# Swaps in a minibinder against TonB

The target is the energy transducer TonB from Campylobacter insulaenigrae.

Target sequence: NNSTISSTTINNNDFLKEIKLAIDNTLVYPRQAQKMRMSGEVLVEFTWTNQQILKNIKIITPSKYKLLNESALQTIHLASKYFPKYDQTFNIRIPIIYKIN

Starting binder sequence: SLEQFRRRSRSYVGAAETHIEQVDDPRERAEARRLLRRMRRYARGGSARDMNEIIELARRIKRIVNQ

Co-folded model of the target and the binder:
């Protein structure tokens, strides 16, 4: 039986949607990476605490370009000021995707 | 909710403020700043219509930034 209450998972889904929104809003393709047509994906992990502190930011899977990897980390840092406030601590893995088109 | 509206609005406005600094061409930067001023006006609201206007303005600013 689908426990739709895991629609409460929807609450977790809603949290992740807000995290993704803040990250997507902040993300900018580094100009040199764009000019050189560097693309890829950077899988980043971080903790967002119930005290609204960003901790333990690290790359789990880097792209092949250091410039994209650095951009992904900076993006998480900058976006975190718009992350939602929750009474729980979350450990989050999220891909930062750099696509030309 | 109004709290969600405010947080999302601040995210869009803050991102736009940061992104506009990367625009080198002064005409394009001035256009992006005009769009940002409009976005800030809608950010004072709270309706779904206000949010839709904010989102559209943010898209226009990103097109300028990413060209």
């Amino acid at each position: 039986n689908n426990s739709t209450i895991s629609s409460t998972t929807i609450n977790n889904n809603d949290f992740l949607k807000e995290i993704k929104l803040a990250i997507d809003n902040t993300l900018v393709y580094p100009r040199q990476a764009q000019k050189m047509r560097m693309s890829g994906e950077v899988l980043v992990e971080f903790t967002w605490t119930n005290q609204q502190i960003l901790k333990n930011i690290k790359i789990i899977t880097p792209s092949k370009y250091k410039l994209l990897n650095e951009s992904a980390l900076q993006t998480i840092h900058l976006a975190s000021k718009y992350f939602p406030k929750y009474d729980q601590t979350f450990n989050i893995r999220i891909p930062i995707i750099y696509k030309i088109n | 909710s109004l709290e969600q509206f405010r947080r999302r609005s601040r995210s869009y406005v803050g991102a736009a403020e940061t992104h506009i600094e990367q625009v080198d061409d002064p005409r394009e930067r001035a256009e992006a700043r005009r769009l940002l001023r409009r976005m800030r006006r809608y950010a004072r609201g709270g309706s779904a219509r206000d949010m839709n206007e904010i989102i559209e303005l943010a898209r226009r600013i990103k097109r300028i930034v990413n060209q």

Every structure and outcome here is a computed prediction, and no binding was measured.

## Asparagine in place of Lys62

Q: Lys62, in the binder's third helix, hydrogen-bonds to the backbone of target Asp24. What happens with asparagine there?

A: The modelled interaction gets much weaker, with no reliable pose, so the starting design remains the parent, the best so far. Asparagine is uncharged and may be too short to reach that backbone.

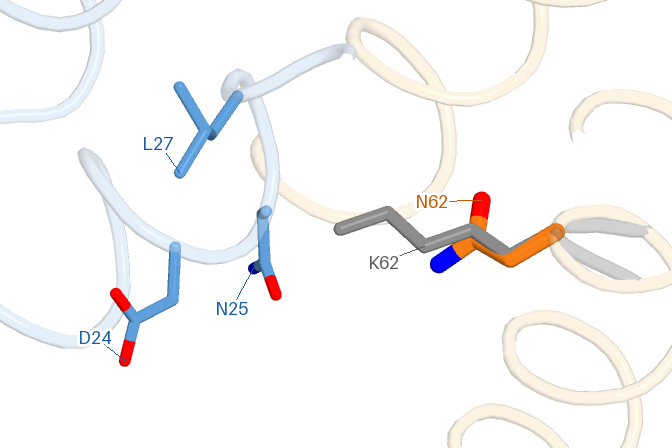
Asparagine in place of Lys62, overlaid on the parent's pose, with the old side chain gray, the new one orange and target Asp24, Asn25 and Leu27 blue. The close-ups each come from a single predicted structure, whose polar contacts are dashed; the text counts only contacts that most of the models share.

## Isoleucine in place of Ser11

Q: In the binder's first helix, Ser11 hydrogen-bonds to target Asn25 and rests against Tyr82. How does isoleucine compare?

A: This design is predicted to bind more tightly and becomes the parent. The pose shifts, and Ile11 packs against target Glu18, Leu21, Ala22, Tyr82 and Pro84. Burying this largely nonpolar patch probably outweighs the hydrogen bonds lost at binder positions 4, 11 and 19.

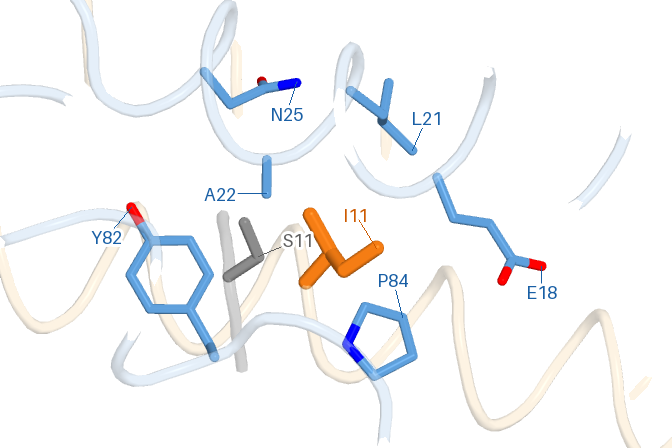
Isoleucine in place of Ser11, with target Glu18, Leu21, Ala22, Asn25, Tyr82 and Pro84.

## Phenylalanine in place of Tyr12

Q: Tyr12, in the binder's first helix, lies against target Leu21 and Asn25. What does phenylalanine, which lacks the hydroxyl, do?

A: The swap is predicted to impair binding greatly and is dropped. The ring keeps the same partners, although binder Arg7 and Ile11 lose packing against target Glu18. The contacts do not explain why the hydroxyl should matter so much.

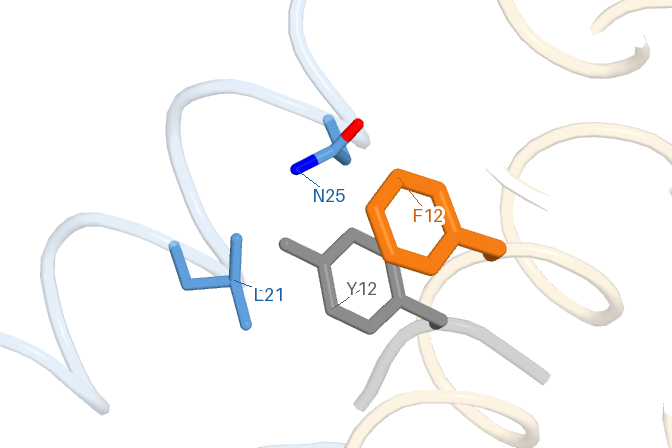
Phenylalanine in place of Tyr12, with target Leu21 and Asn25.

## Methionine in place of Lys62

Q: In this parent, binder Lys62 hydrogen-bonds to the backbone of target Asp24 and Leu27. How does methionine fare?

A: It is expected to make a much weaker binder, and the model cannot place it reliably. Lysine stays. Methionine is long and flexible but cannot donate hydrogen bonds, suggesting that reach alone is insufficient.

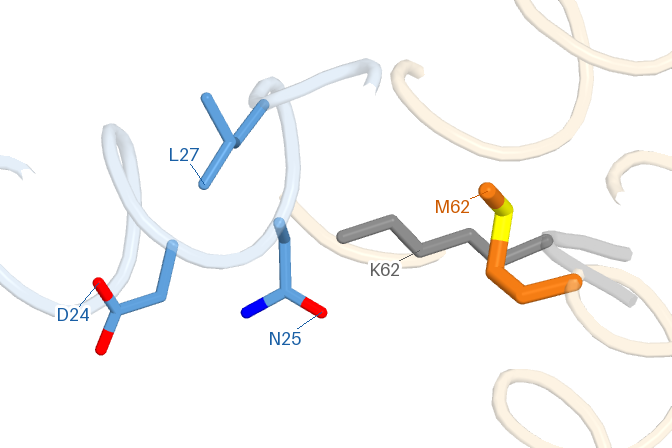
Methionine in place of Lys62, with target Asp24, Asn25 and Leu27.

## Glutamine in place of Tyr12

Q: What if glutamine replaces the binder's Tyr12 ring against target Leu21 and Asn25?

A: Predicted binding is far weaker, the pose is uncertain, and the parent stands. Glutamine is polar without a ring, while phenylalanine has a ring without a polar tip, so this site may need both.

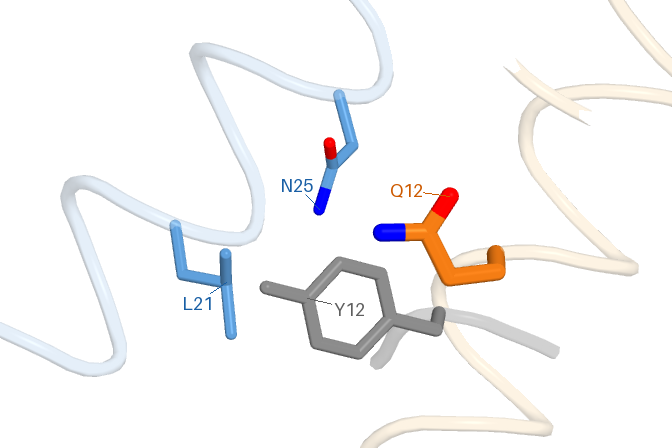
Glutamine in place of Tyr12, with target Leu21 and Asn25.

## Phenylalanine in place of Arg8

Q: Arg8, in the binder's first helix, forms salt bridges with target Asp14 and Glu18 and packs against Leu21. What follows from a swap to phenylalanine?

A: The modelled interaction weakens sharply, leaving no dependable pose, and the swap is discarded. A bulky, rigid, nonpolar ring may fit poorly beside these acidic side chains.

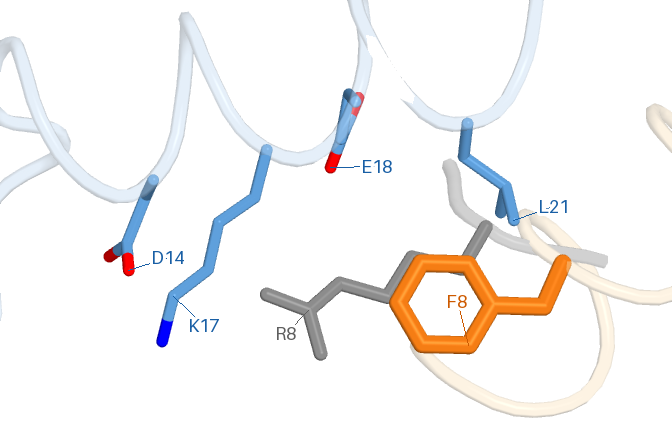
Phenylalanine in place of Arg8, with target Asp14, Lys17, Glu18 and Leu21.

## Alanine in place of Arg8

Q: And if alanine replaces binder Arg8, the salt-bridge partner of target Asp14 and Glu18?

A: Predicted binding is about the same, so the parent is retained. Ala8 only grazes target Leu21. The salt bridges appear dispensable, which points to the ring itself as phenylalanine's problem.

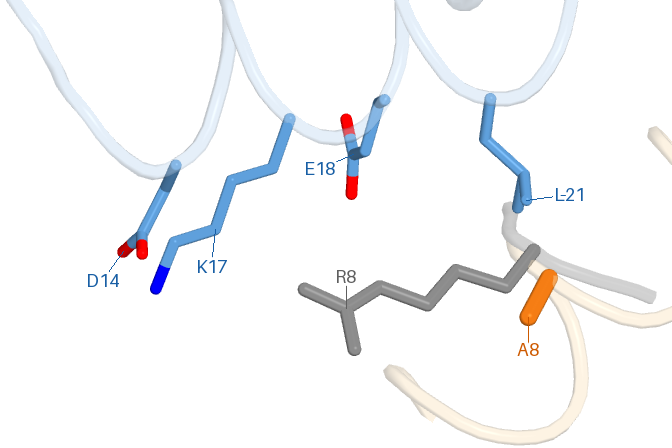
Alanine in place of Arg8, with target Asp14, Lys17, Glu18 and Leu21.

## Tyrosine in place of Lys62

Q: Binder Lys62 donates hydrogen bonds to the backbone of target Asp24 and Leu27. What does tyrosine do there?

A: The design is predicted to bind much more weakly, lacks a reliable pose and is set aside. Tyrosine can donate a hydrogen bond, but like asparagine and methionine it lacks the flexible, positively charged tip that probably suits these backbone carbonyls.

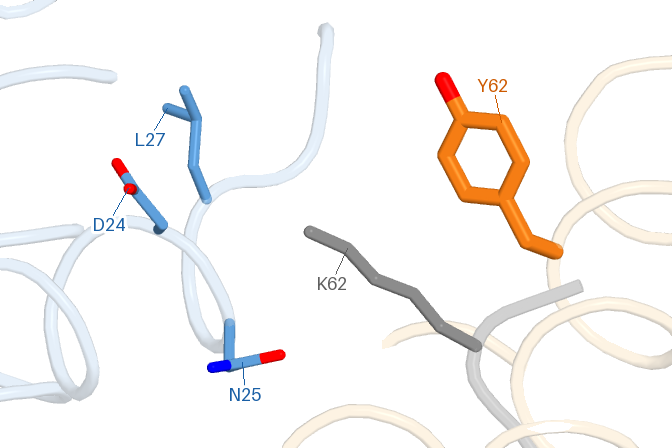
Tyrosine in place of Lys62, with target Asp24, Asn25 and Leu27.

## Glutamate in place of Asn66

Q: Asn66, at the end of the binder's third helix, just brushes target Val28. What is the effect of glutamate?

A: The modelled interaction gets stronger, making this the new parent. The backbones of binder Glu66 and Gln67 now hydrogen-bond to target Arg31. The negative charge may help draw the helix end toward that arginine, though no salt bridge appears.

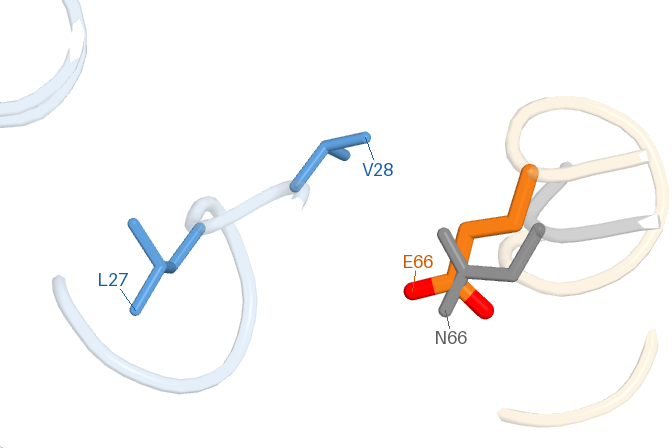
Glutamate in place of Asn66, with target Leu27 and Val28.

## Glutamate in place of Ala15

Q: Ala15, in the binder's first helix, sits against target Asn25 and Tyr82. How does glutamate do here?

A: A much weaker binder is expected, with no trustworthy pose, and alanine stays. The helix probably lies too close to the target to accommodate a longer, charged side chain.

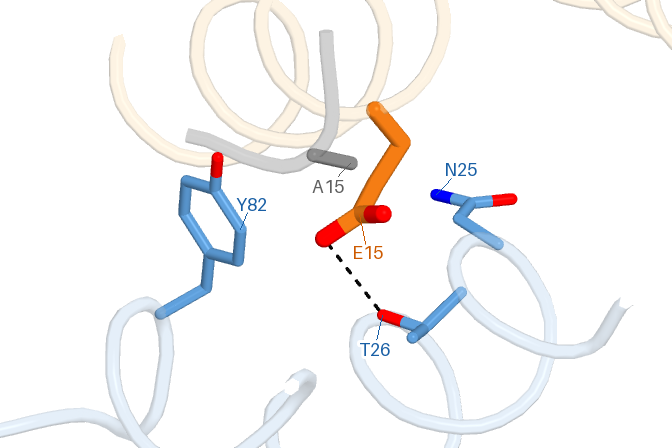
Glutamate in place of Ala15, with target Asn25, Thr26 and Tyr82.

## Tyrosine in place of Glu66

Q: Binder Glu66 hydrogen-bonds through its backbone to target Arg31. What changes with tyrosine?

A: The swap is predicted to impair binding and is not kept. Tyr66 packs against and hydrogen-bonds with target Tyr29 and Gln34, but binder Ile11 loses packing against target Glu18 and Pro84. The new contacts may come at the expense of the first helix's fit.

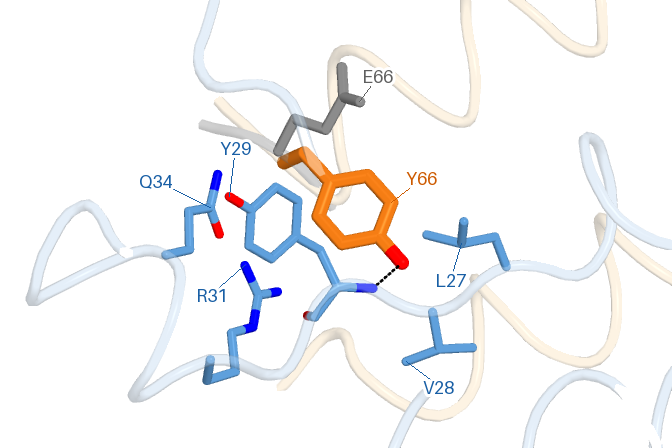
Tyrosine in place of Glu66, with the old binder overlaid on the new pose and target Leu27, Val28, Tyr29, Arg31 and Gln34 drawn.

## Alanine in place of Ile11

Q: Binder Ile11 covers target Glu18, Leu21, Ala22, Tyr82 and Pro84. What if it becomes alanine?

A: Modelled binding weakens greatly and the pose becomes unreliable, so isoleucine remains. A methyl group is probably too small to fill this patch.

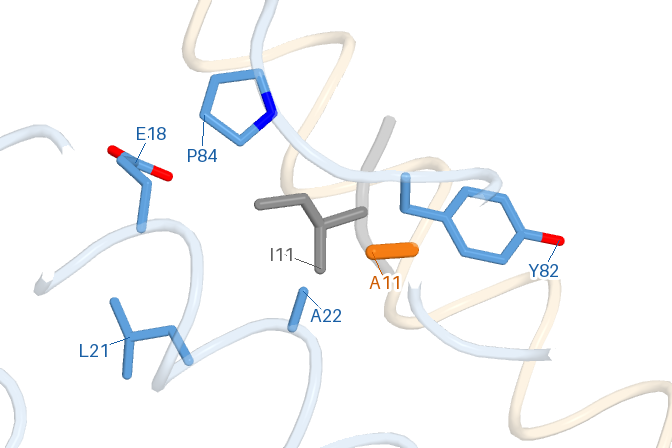
Alanine in place of Ile11, with target Glu18, Leu21, Ala22, Tyr82 and Pro84.

## Serine in place of Thr18

Q: Thr18, in the binder's first helix, packs against target Leu78. How does serine compare?

A: This design is predicted to bind more weakly, and threonine stays. Ser18 makes no lasting contact with the target, suggesting that threonine's methyl group supplies useful packing against the leucine.

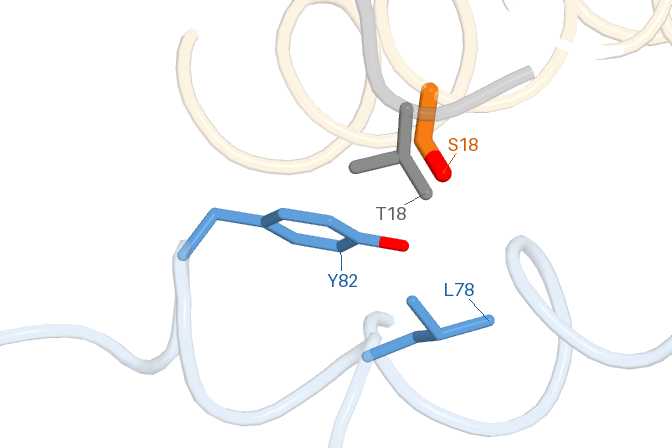
Serine in place of Thr18, with target Leu78 and Tyr82.

## Threonine in place of Ile11

Q: What does threonine, branched like isoleucine, do in place of binder Ile11 on the patch around target Leu21, Ala22 and Tyr82?

A: It is expected to give a far weaker binder, with no settled pose, and is dropped. Considered alongside serine and alanine, it suggests that the patch favors nonpolar bulk and that branching alone is not enough.

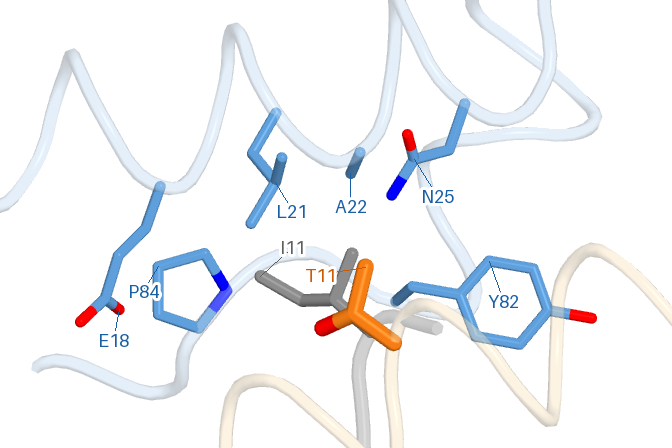
Threonine in place of Ile11, with target Glu18, Leu21, Ala22, Asn25, Tyr82 and Pro84.

## Alanine in place of Arg10

Q: Arg10, in the binder's first helix, makes only glancing contact with target Tyr82. What happens with alanine?

A: The modelled interaction is essentially unchanged, and the parent stands. Ala10 has no persistent target contact, and binder Glu66 loses its backbone bond to target Arg31. Arg10 seems to contribute little in this parent.

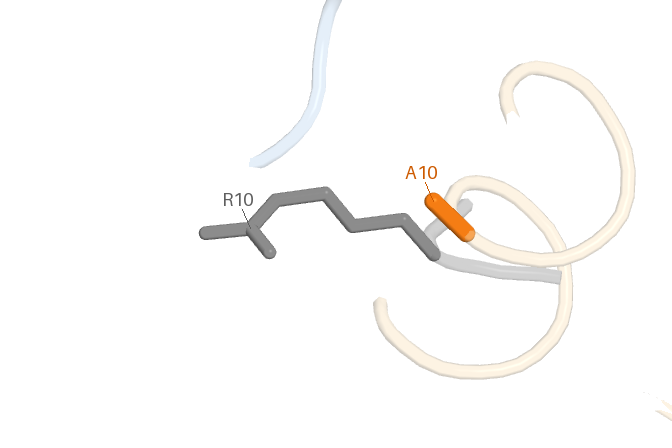
Alanine in place of Arg10, with no target residue near enough to draw.

## Serine in place of Gly14

Q: Gly14, in the binder's first helix, lightly touches target Tyr82. What comes of a swap to serine?

A: Binding is predicted to be severely impaired, with no dependable pose, so glycine stays. Even a small side chain may crowd the tyrosine and keep the helix from lying close.

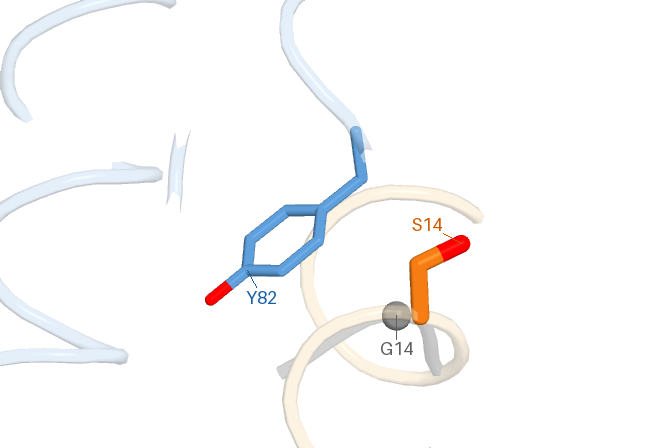
Serine in place of Gly14, overlaid on the parent's pose, with target Tyr82.

## Glutamate in place of Gln67

Q: The binder's terminal Gln67 hydrogen-bonds through its backbone to target Arg31. What does glutamate do there?

A: Expected binding hardly changes, and the swap is not adopted. Glu67 makes no stable target contact, and binder Glu66 also loses its bond to target Arg31. These backbone bonds therefore seem to count for little by themselves.

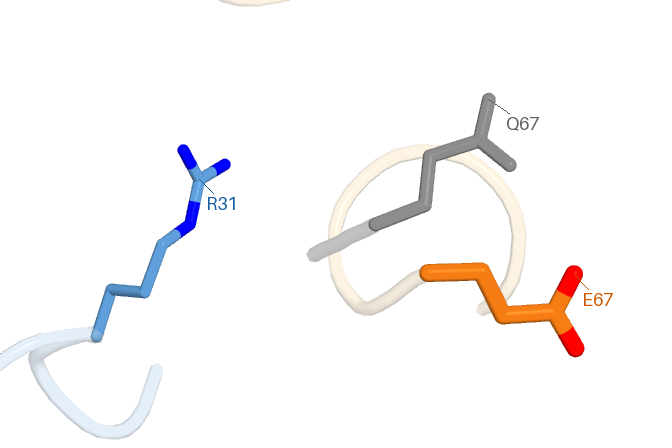
Glutamate in place of Gln67, with target Arg31.

## Asparagine in place of His19

Q: His19, in the binder's first helix, hydrogen-bonds to the backbone of target Asn25 and packs against Thr26. How does asparagine fare?

A: The swap is predicted to improve binding, and this design becomes the parent. Asn19 keeps the hydrogen bond and packs against target Val28 instead. Binder Arg8 gains packing against target Glu18 and Leu21, and binder Arg10 bonds to the backbone of target Lys81, while some other contacts lapse. The smaller side chain may let the helix settle more favorably.

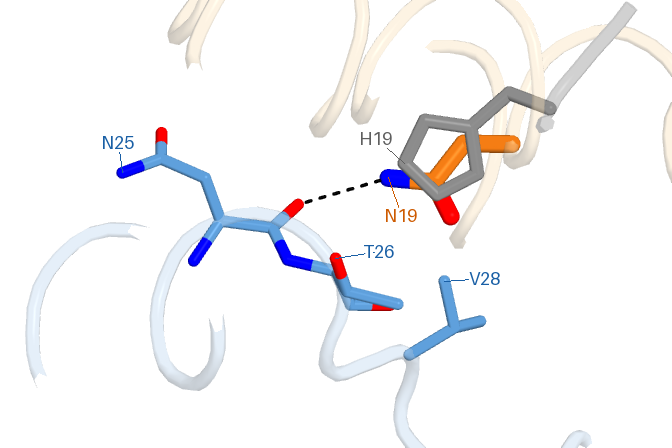
Asparagine in place of His19, with target Asn25, Thr26 and Val28.

## Lysine in place of Arg8

Q: Binder Arg8 now packs against target Glu18 and Leu21 and forms a salt bridge with Glu18. What about lysine?

A: The modelled interaction stays about level, so arginine is retained. Lys8 packs against target Leu21 without the salt bridge, which again appears optional.

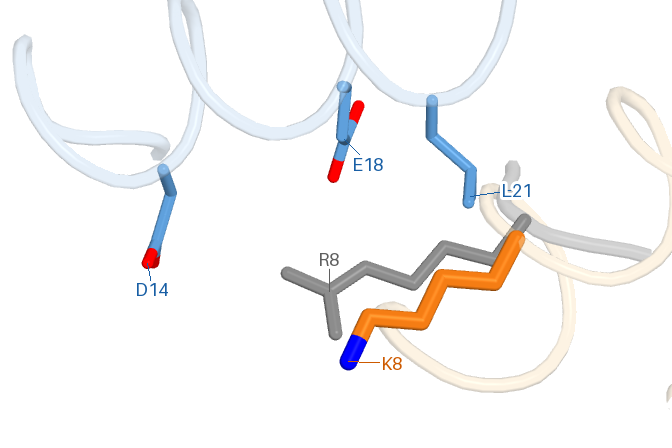
Lysine in place of Arg8, with target Asp14, Glu18 and Leu21.

## The resulting binder

The best design has isoleucine in place of Ser11, asparagine in place of His19 and glutamate in place of Asn66. It has a confidently modelled interface and is predicted to bind much more tightly than the starting design.

Final binder sequence: SLEQFRRRSRIYVGAAETNIEQVDDPRERAEARRLLRRMRRYARGGSARDMNEIIELARRIKRIVEQ

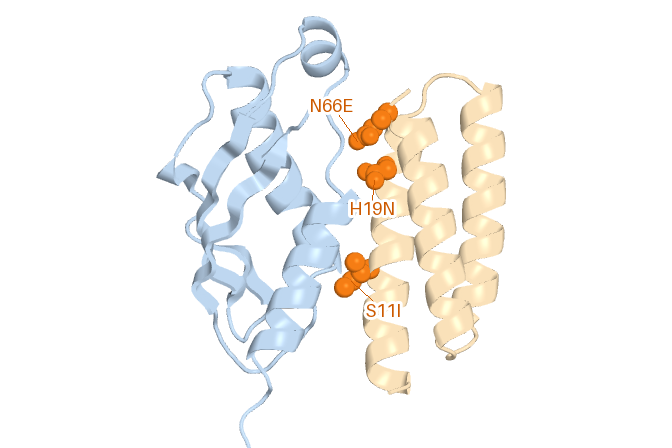
The final complex, with the target pale blue, the binder pale orange and the side chains that differ from the start shown as orange spheres.

## What this target wants from a binder

Along the binder's first helix, the predictions favor a bulky, nonpolar isoleucine at position 11, covering target Glu18, Leu21, Ala22 and Tyr82. They also favor tyrosine at 12 against target Leu21 and Asn25, and threonine at 18 against target Leu78. Binder positions 14 and 15 do best as glycine and alanine, probably because space near target Tyr82 and Asn25 is tight. At 19, asparagine offers a compact hydrogen-bonding partner for the backbone of target Asn25.

In the third helix, the predictions favor lysine at binder position 62, reaching the backbone of target Asp24 and Leu27. Glutamate is preferred at 66, where in the final model it hydrogen-bonds to the backbone of target Tyr29.

Binder positions 8, 10 and 67 look more tolerant: alanine or lysine at 8, alanine at 10 and glutamate at 67 each leave predicted binding about unchanged. The swaps to avoid, according to the model, are small or polar residues at 11, phenylalanine or glutamine at 12, larger side chains at 14 or 15, serine at 18, uncharged replacements at 62, phenylalanine at 8 and tyrosine at 66.